Designing a nanobody against a DUF3718 domain-containing protein

The target is a DUF3718 domain-containing protein from Gammaproteobacteria: MRFTACLMAAGLVAGSLTYSPSSHANVEQLVASMCDYVAADDKNRLRKKLKDARIKLRSVYDGVSCNGNSLLRTAMLADAQDVGVFLVKQLPRKSLSSAEADGQTVLQWAEAQGLANSAIAAEISSRAN

The starting design is a 120-residue nanobody: EVQVVESGGGLVQPGGSLRLSCAASGFTLSSIRWKLGWYRQAPGNQHERVAIIIRNDIAFYPDSVKGRFTISRDNAKNTGYLQMNSLKSEDTAVYYCAAIRTRYPSEEYWGQGTQVTVSS

All structures and binding effects here are computed, not measured. Numbering is sequential along each chain, not by an antibody scheme, and residues are the binder's unless marked as the target's.

CDR2 starts on a largely nonpolar helical surface. I52 rests on target A39 and A40, I54 on target L77 and A78, and F60 on target C35, D36, A39 and T74. K35 in CDR1 hydrogen-bonds to the backbone of target A39, framework R49 forms a salt bridge with target D36, and CDR3 reaches target D79 and Q81 through T102 and Y104. Each candidate is made from the best design so far, called the reference.

1. Problem: Do R33Q, R55I and N56S improve binding over the reference? Solution: No, predicted binding declines sharply, and no reliable pose emerges. R33 and N56 only graze the target in the reference, whereas R55 lies against target L77 and L115 and hydrogen-bonds to the backbone of target Q113. An isoleucine side chain cannot make that bond, though no substitution is tested separately here.

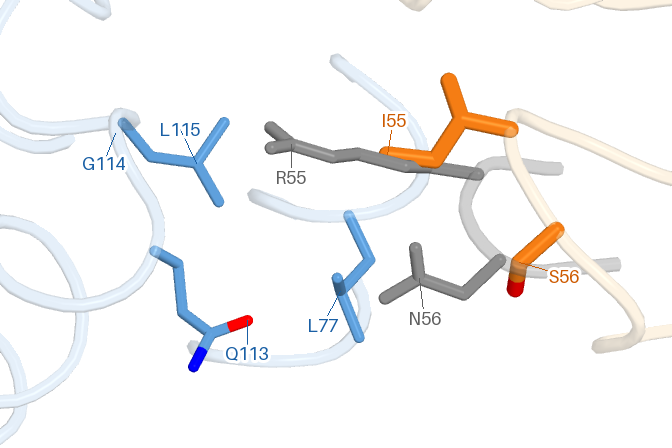
R55I and N56S are overlaid on the reference pose, with old side chains gray, new ones orange, and target L77, Q113 and L115 blue. Only one of the repeated predictions is pictured each time, with dashes for its possible hydrogen bonds; the text counts only contacts that most of the models share.

2. Problem: Would R55F, N56L and Y104R outcompete the reference? Solution: No, this candidate is predicted to lose badly, and its placement is uncertain. It replaces the side chains that bond to the backbones of target Q113 (R55) and Q81 (Y104), so lost polar anchoring may contribute.

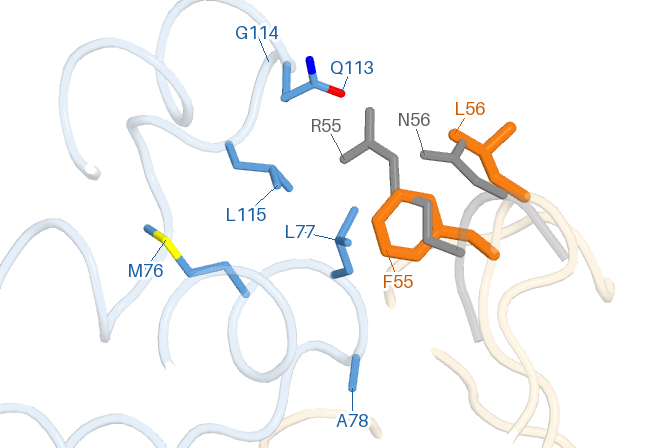
R55F and N56L are overlaid on the reference pose near target L77, Q113 and L115.

3. Problem: Do I54L and R103S make a weaker binder? Solution: Yes, far weaker by prediction, with no dependable pose. R103 only brushes target Q81, while I54 sits on target L77 and A78. Leucine's different branching may fit that patch poorly, but either substitution could be responsible.

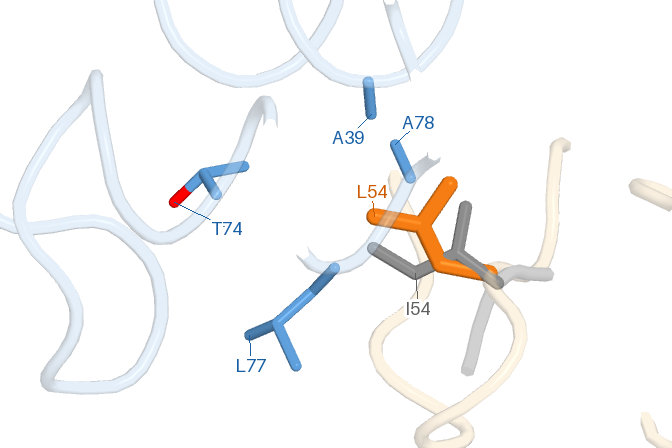
I54L is overlaid on the reference pose beside target L77 and A78.

4. Problem: Does binding get worse or better with F60R? Solution: Much worse, the prediction says, and no convincing complex forms. The F60 ring spans target C35, D36, A39 and T74. Flexible, charged arginine probably cannot replace that broad nonpolar face, even with an aspartate nearby.

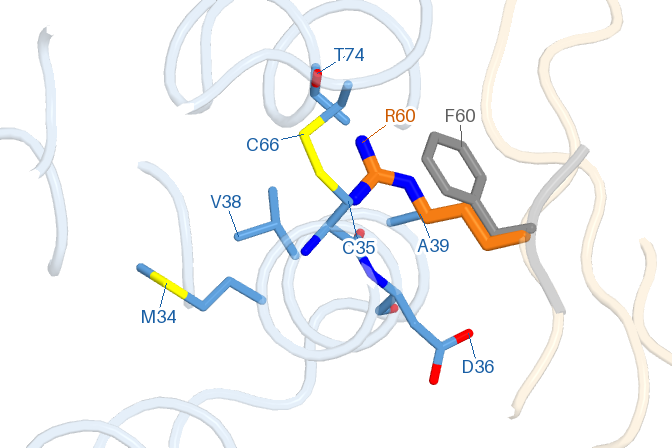
F60R is overlaid on the reference pose among target C35, D36, A39 and T74.

5. Problem: What do I54N and T102H mean for target engagement? Solution: Far weaker engagement is predicted, with the pose unresolved. Asparagine would put a polar amide against target L77 and A78, and bulky histidine may disrupt the hydrogen bonds from T102 to target D79 and Q81.

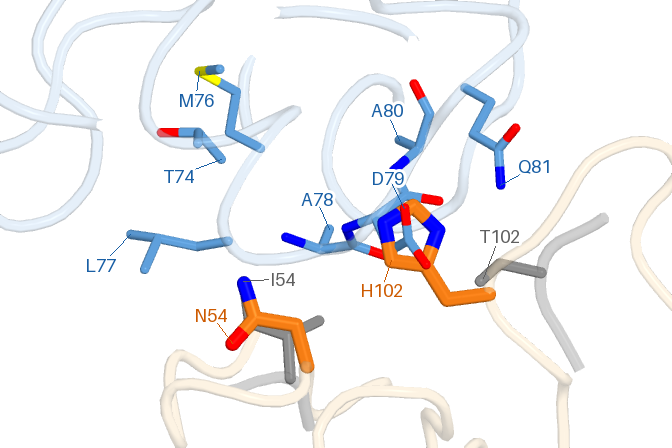
I54N and T102H are overlaid on the reference pose near target L77, A78, D79 and Q81.

6. Problem: What is the likely effect of S106D? Solution: A predicted gain in binding, so this becomes the reference. S106 has no steady contact, and the aspartate lands near target D41, where like charges should repel. K35 gains a hydrogen bond to the backbone of target A78, which may reflect better seating, but the local contact does not explain the gain.

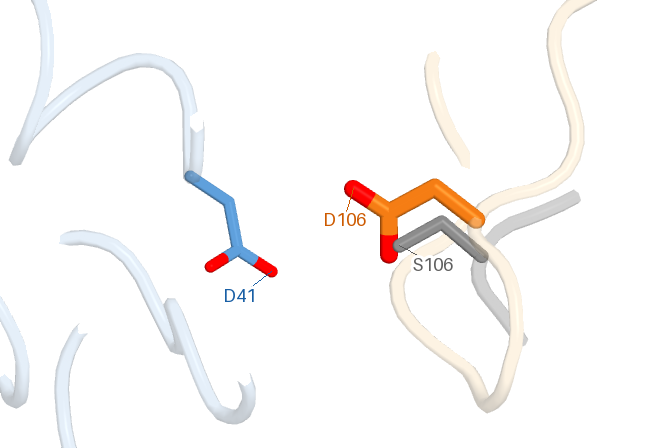
S106D is shown beside target D41.

7. Problem: Does N56L improve on the reference? Solution: No, predicted binding declines. Asparagine skims target L77 and Q113, while leucine settles against target L77. That nonpolar pairing looks reasonable, leaving the decline unexplained.

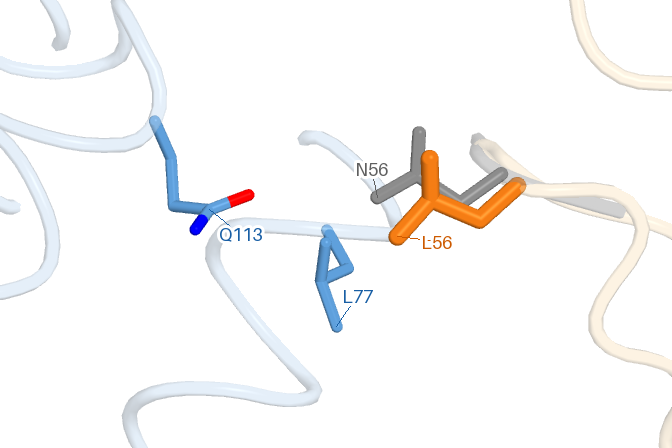
N56L is shown with target L77 and Q113.

8. Problem: Would I52M with Y104G outcompete the reference? Solution: Yes, it is predicted to, and both substitutions are carried forward. Methionine keeps isoleucine's contact with target A39 and A40, and glycine removes a ring that by now only grazes target Q81. I32 and R103 come to rest on target D79, with R103 forming a salt bridge. D106 leaves the vicinity of target D41, though K35 loses its bond to target A78. Glycine may let CDR3 rearrange, but neither substitution can claim the gain alone.

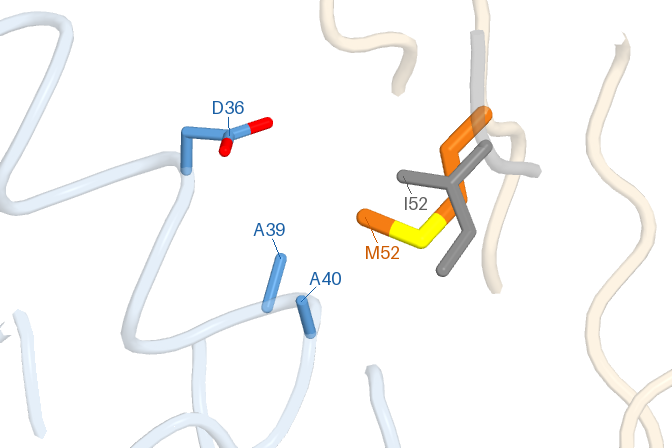
I52M is shown with target D36, A39 and A40.

9. Problem: Do N56L, I58S and T102S weaken the binder? Solution: Yes, it is predicted to be much weaker. L56 leans on target L77, S58 trades packing for a hydrogen bond to target N67, and S102 keeps threonine's contacts with target D79. Losses elsewhere may matter: I32 lets go of target D79, and R103 of target Q81 and N117.

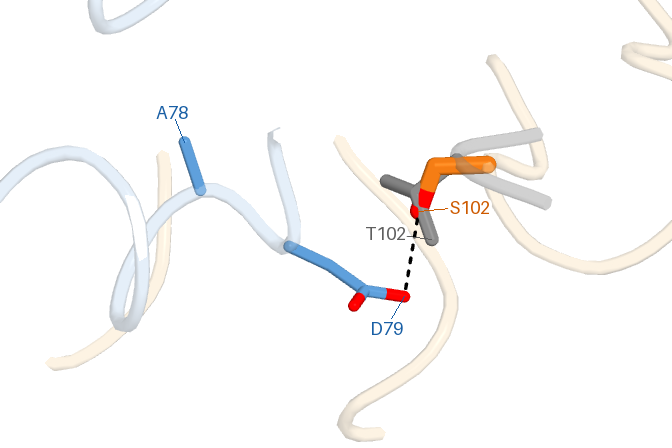
T102S is shown with target A78 and D79.

10. Problem: Is binding worse or better with K35Q, I58N and Y61F? Solution: Far worse by prediction, with no trustworthy pose. Y61 has no steady contact, so likelier causes are disturbing K35's bond to the backbone of target A39 or I58's packing against target N67.

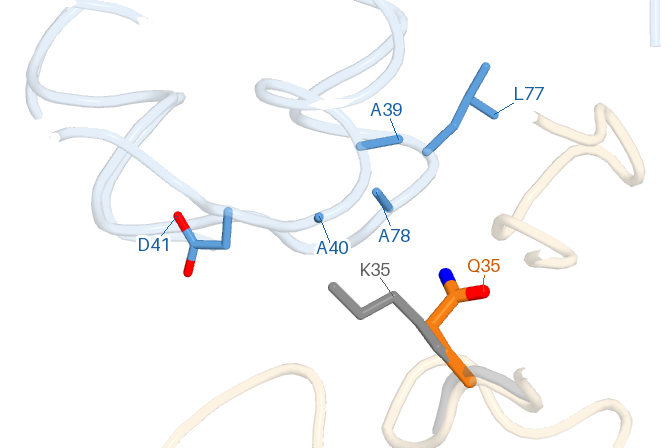
K35Q is overlaid on the reference pose near target A39 and A78.

11. Problem: How do N56I, F60L and R103N affect engagement? Solution: Much weaker engagement is expected, and the binder cannot be placed reliably. N56 makes little contact, but leucine offers less surface than F60 to target C35, A39 and T74, and asparagine cannot keep R103's salt bridge to target D79. Both may contribute.

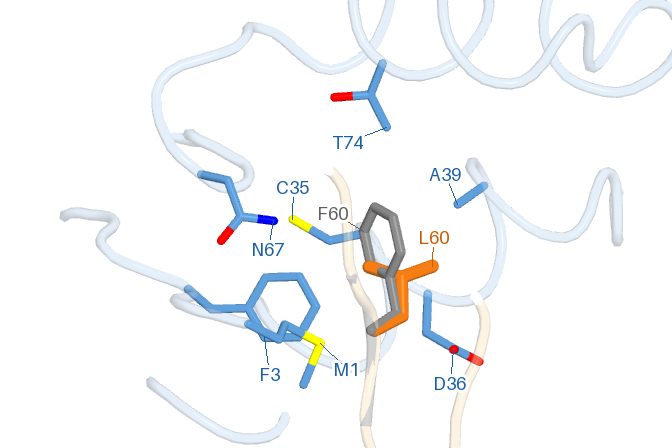
F60L is overlaid on the reference pose near target C35, A39 and T74.

12. Problem: What is the likely effect of T102S alone? Solution: A large predicted loss in binding. Serine still touches and hydrogen-bonds to target D79, while R103 loses its bond to the backbone of target N117. Threonine's methyl group may steady this version of the loop, but the contacts hardly explain so large a drop.

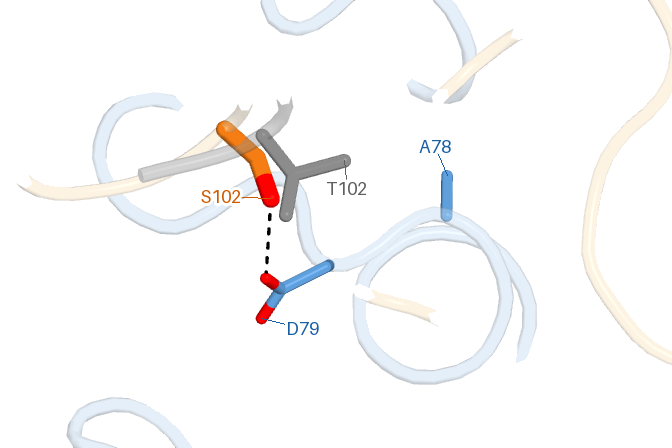
T102S is shown beside target A78 and D79.

13. Problem: Do N56L, T102S and E108L improve on the reference? Solution: Yes, predicted binding improves, and all three are kept. L56 rests on target L77, and S102 adds hydrogen bonds to target Q81 and the backbone of target D79. K35 regains target A78, although R103 loses its salt bridge and D106 again nears target D41. N56L and T102S each hurt alone, so the benefit appears to depend on the combination. Position 108 has no steady contact before or after, leaving its role unexplained.

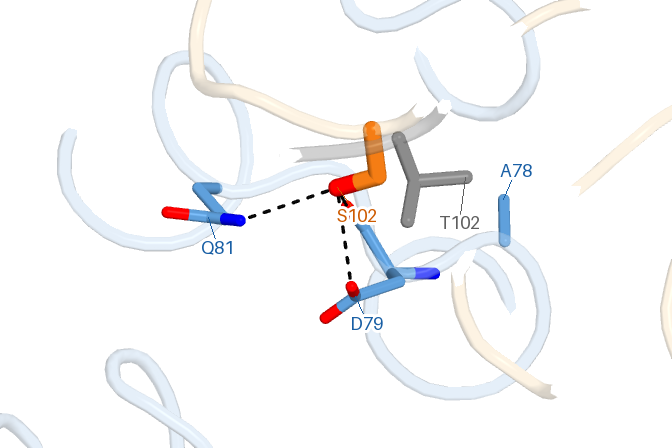
T102S is shown with target A78, D79 and Q81.

14. Problem: Would M52I, I58L and D106S outcompete the reference? Solution: No, this candidate is predicted to lose heavily. Positions 52 and 58 keep their partners, and S106 replaces the like-charge pairing with a hydrogen bond to target D41. That apparent benefit may be outweighed by hydrogen bonds lost from K35, A59 and S102 to target A39, N67 and D79, respectively.

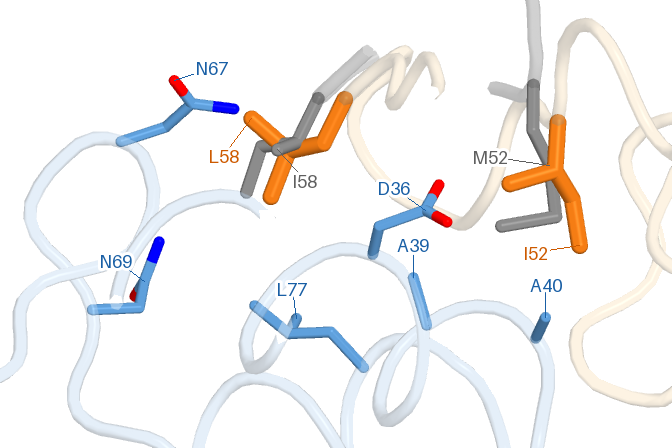
M52I and I58L are shown with target A39, A40 and N67.

15. Problem: Do R55A and G104E make a weaker binder? Solution: Yes, far weaker as modelled. Alanine touches target L77 and bonds to it backbone to backbone, but gives up arginine's reach to target Q113 and L115. Glutamate presses a negative charge against target D82, which glycine only brushes. Either change could be costly.

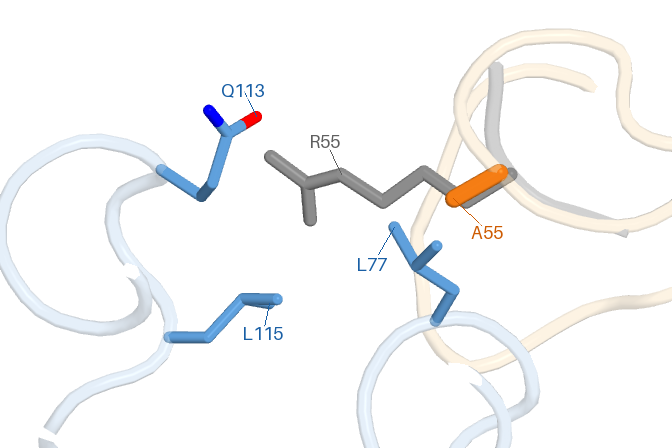
R55A is shown with target L77, Q113 and L115.

16. Problem: Does binding get worse or better with M52Y, F60N and R103T? Solution: Much worse by prediction, with no settled pose. Tyrosine may crowd target A39 and A40, and asparagine removes the ring covering target C35, A39 and T74. R103 only skims target Q81 in this reference, making its replacement a less obvious cause.

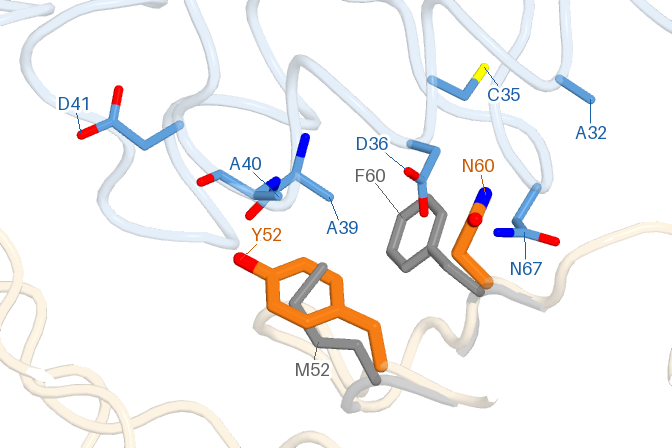
M52Y and F60N are overlaid on the reference pose near target C35, A39 and A40.

The best design is candidate 13, which carries I52M, N56L, T102S, Y104G, S106D and E108L. It is predicted to bind far better than the start, with a confidently modelled interface: EVQVVESGGGLVQPGGSLRLSCAASGFTLSSIRWKLGWYRQAPGNQHERVAMIIRLDIAFYPDSVKGRFTISRDNAKNTGYLQMNSLKSEDTAVYYCAAIRSRGPDELYWGQGTQVTVSS

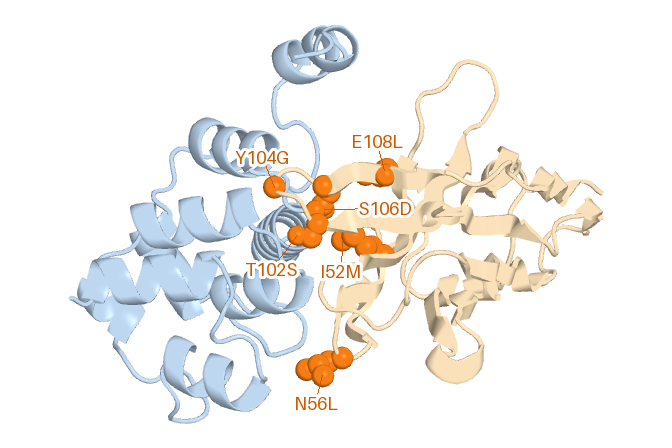
The final complex shows the target in pale blue and the binder in pale orange, with side chains that differ from the start as orange spheres.

For this target, the predictions favor a nonpolar CDR2 core: an aromatic F60 over target C35, A39 and T74, M52 on target A39 and A40, and I54 on target L77 and A78, with I58 alongside on target N67. Of these, only F60 is tested alone. At position 55 they favor arginine, whose long side chain can both pack and hydrogen-bond.

Around that core, they favor polar anchors. K35 bonds to the backbones of target A39 and A78, while R33 and R49 form salt bridges with target D79 and D36, respectively. In CDR3, they favor a small hydroxyl side chain at 102 facing target D79, with serine succeeding only alongside L56 and L108. They also favor glycine at 104, introduced together with M52, and aspartate at 106 despite its acidic neighbor.

The predictions argue against charged or polar replacements in the core, replacing R55, and possibly an acid beside target D82. Most of that evidence comes from combined substitutions, and an attractive new contact does not by itself ensure better predicted binding.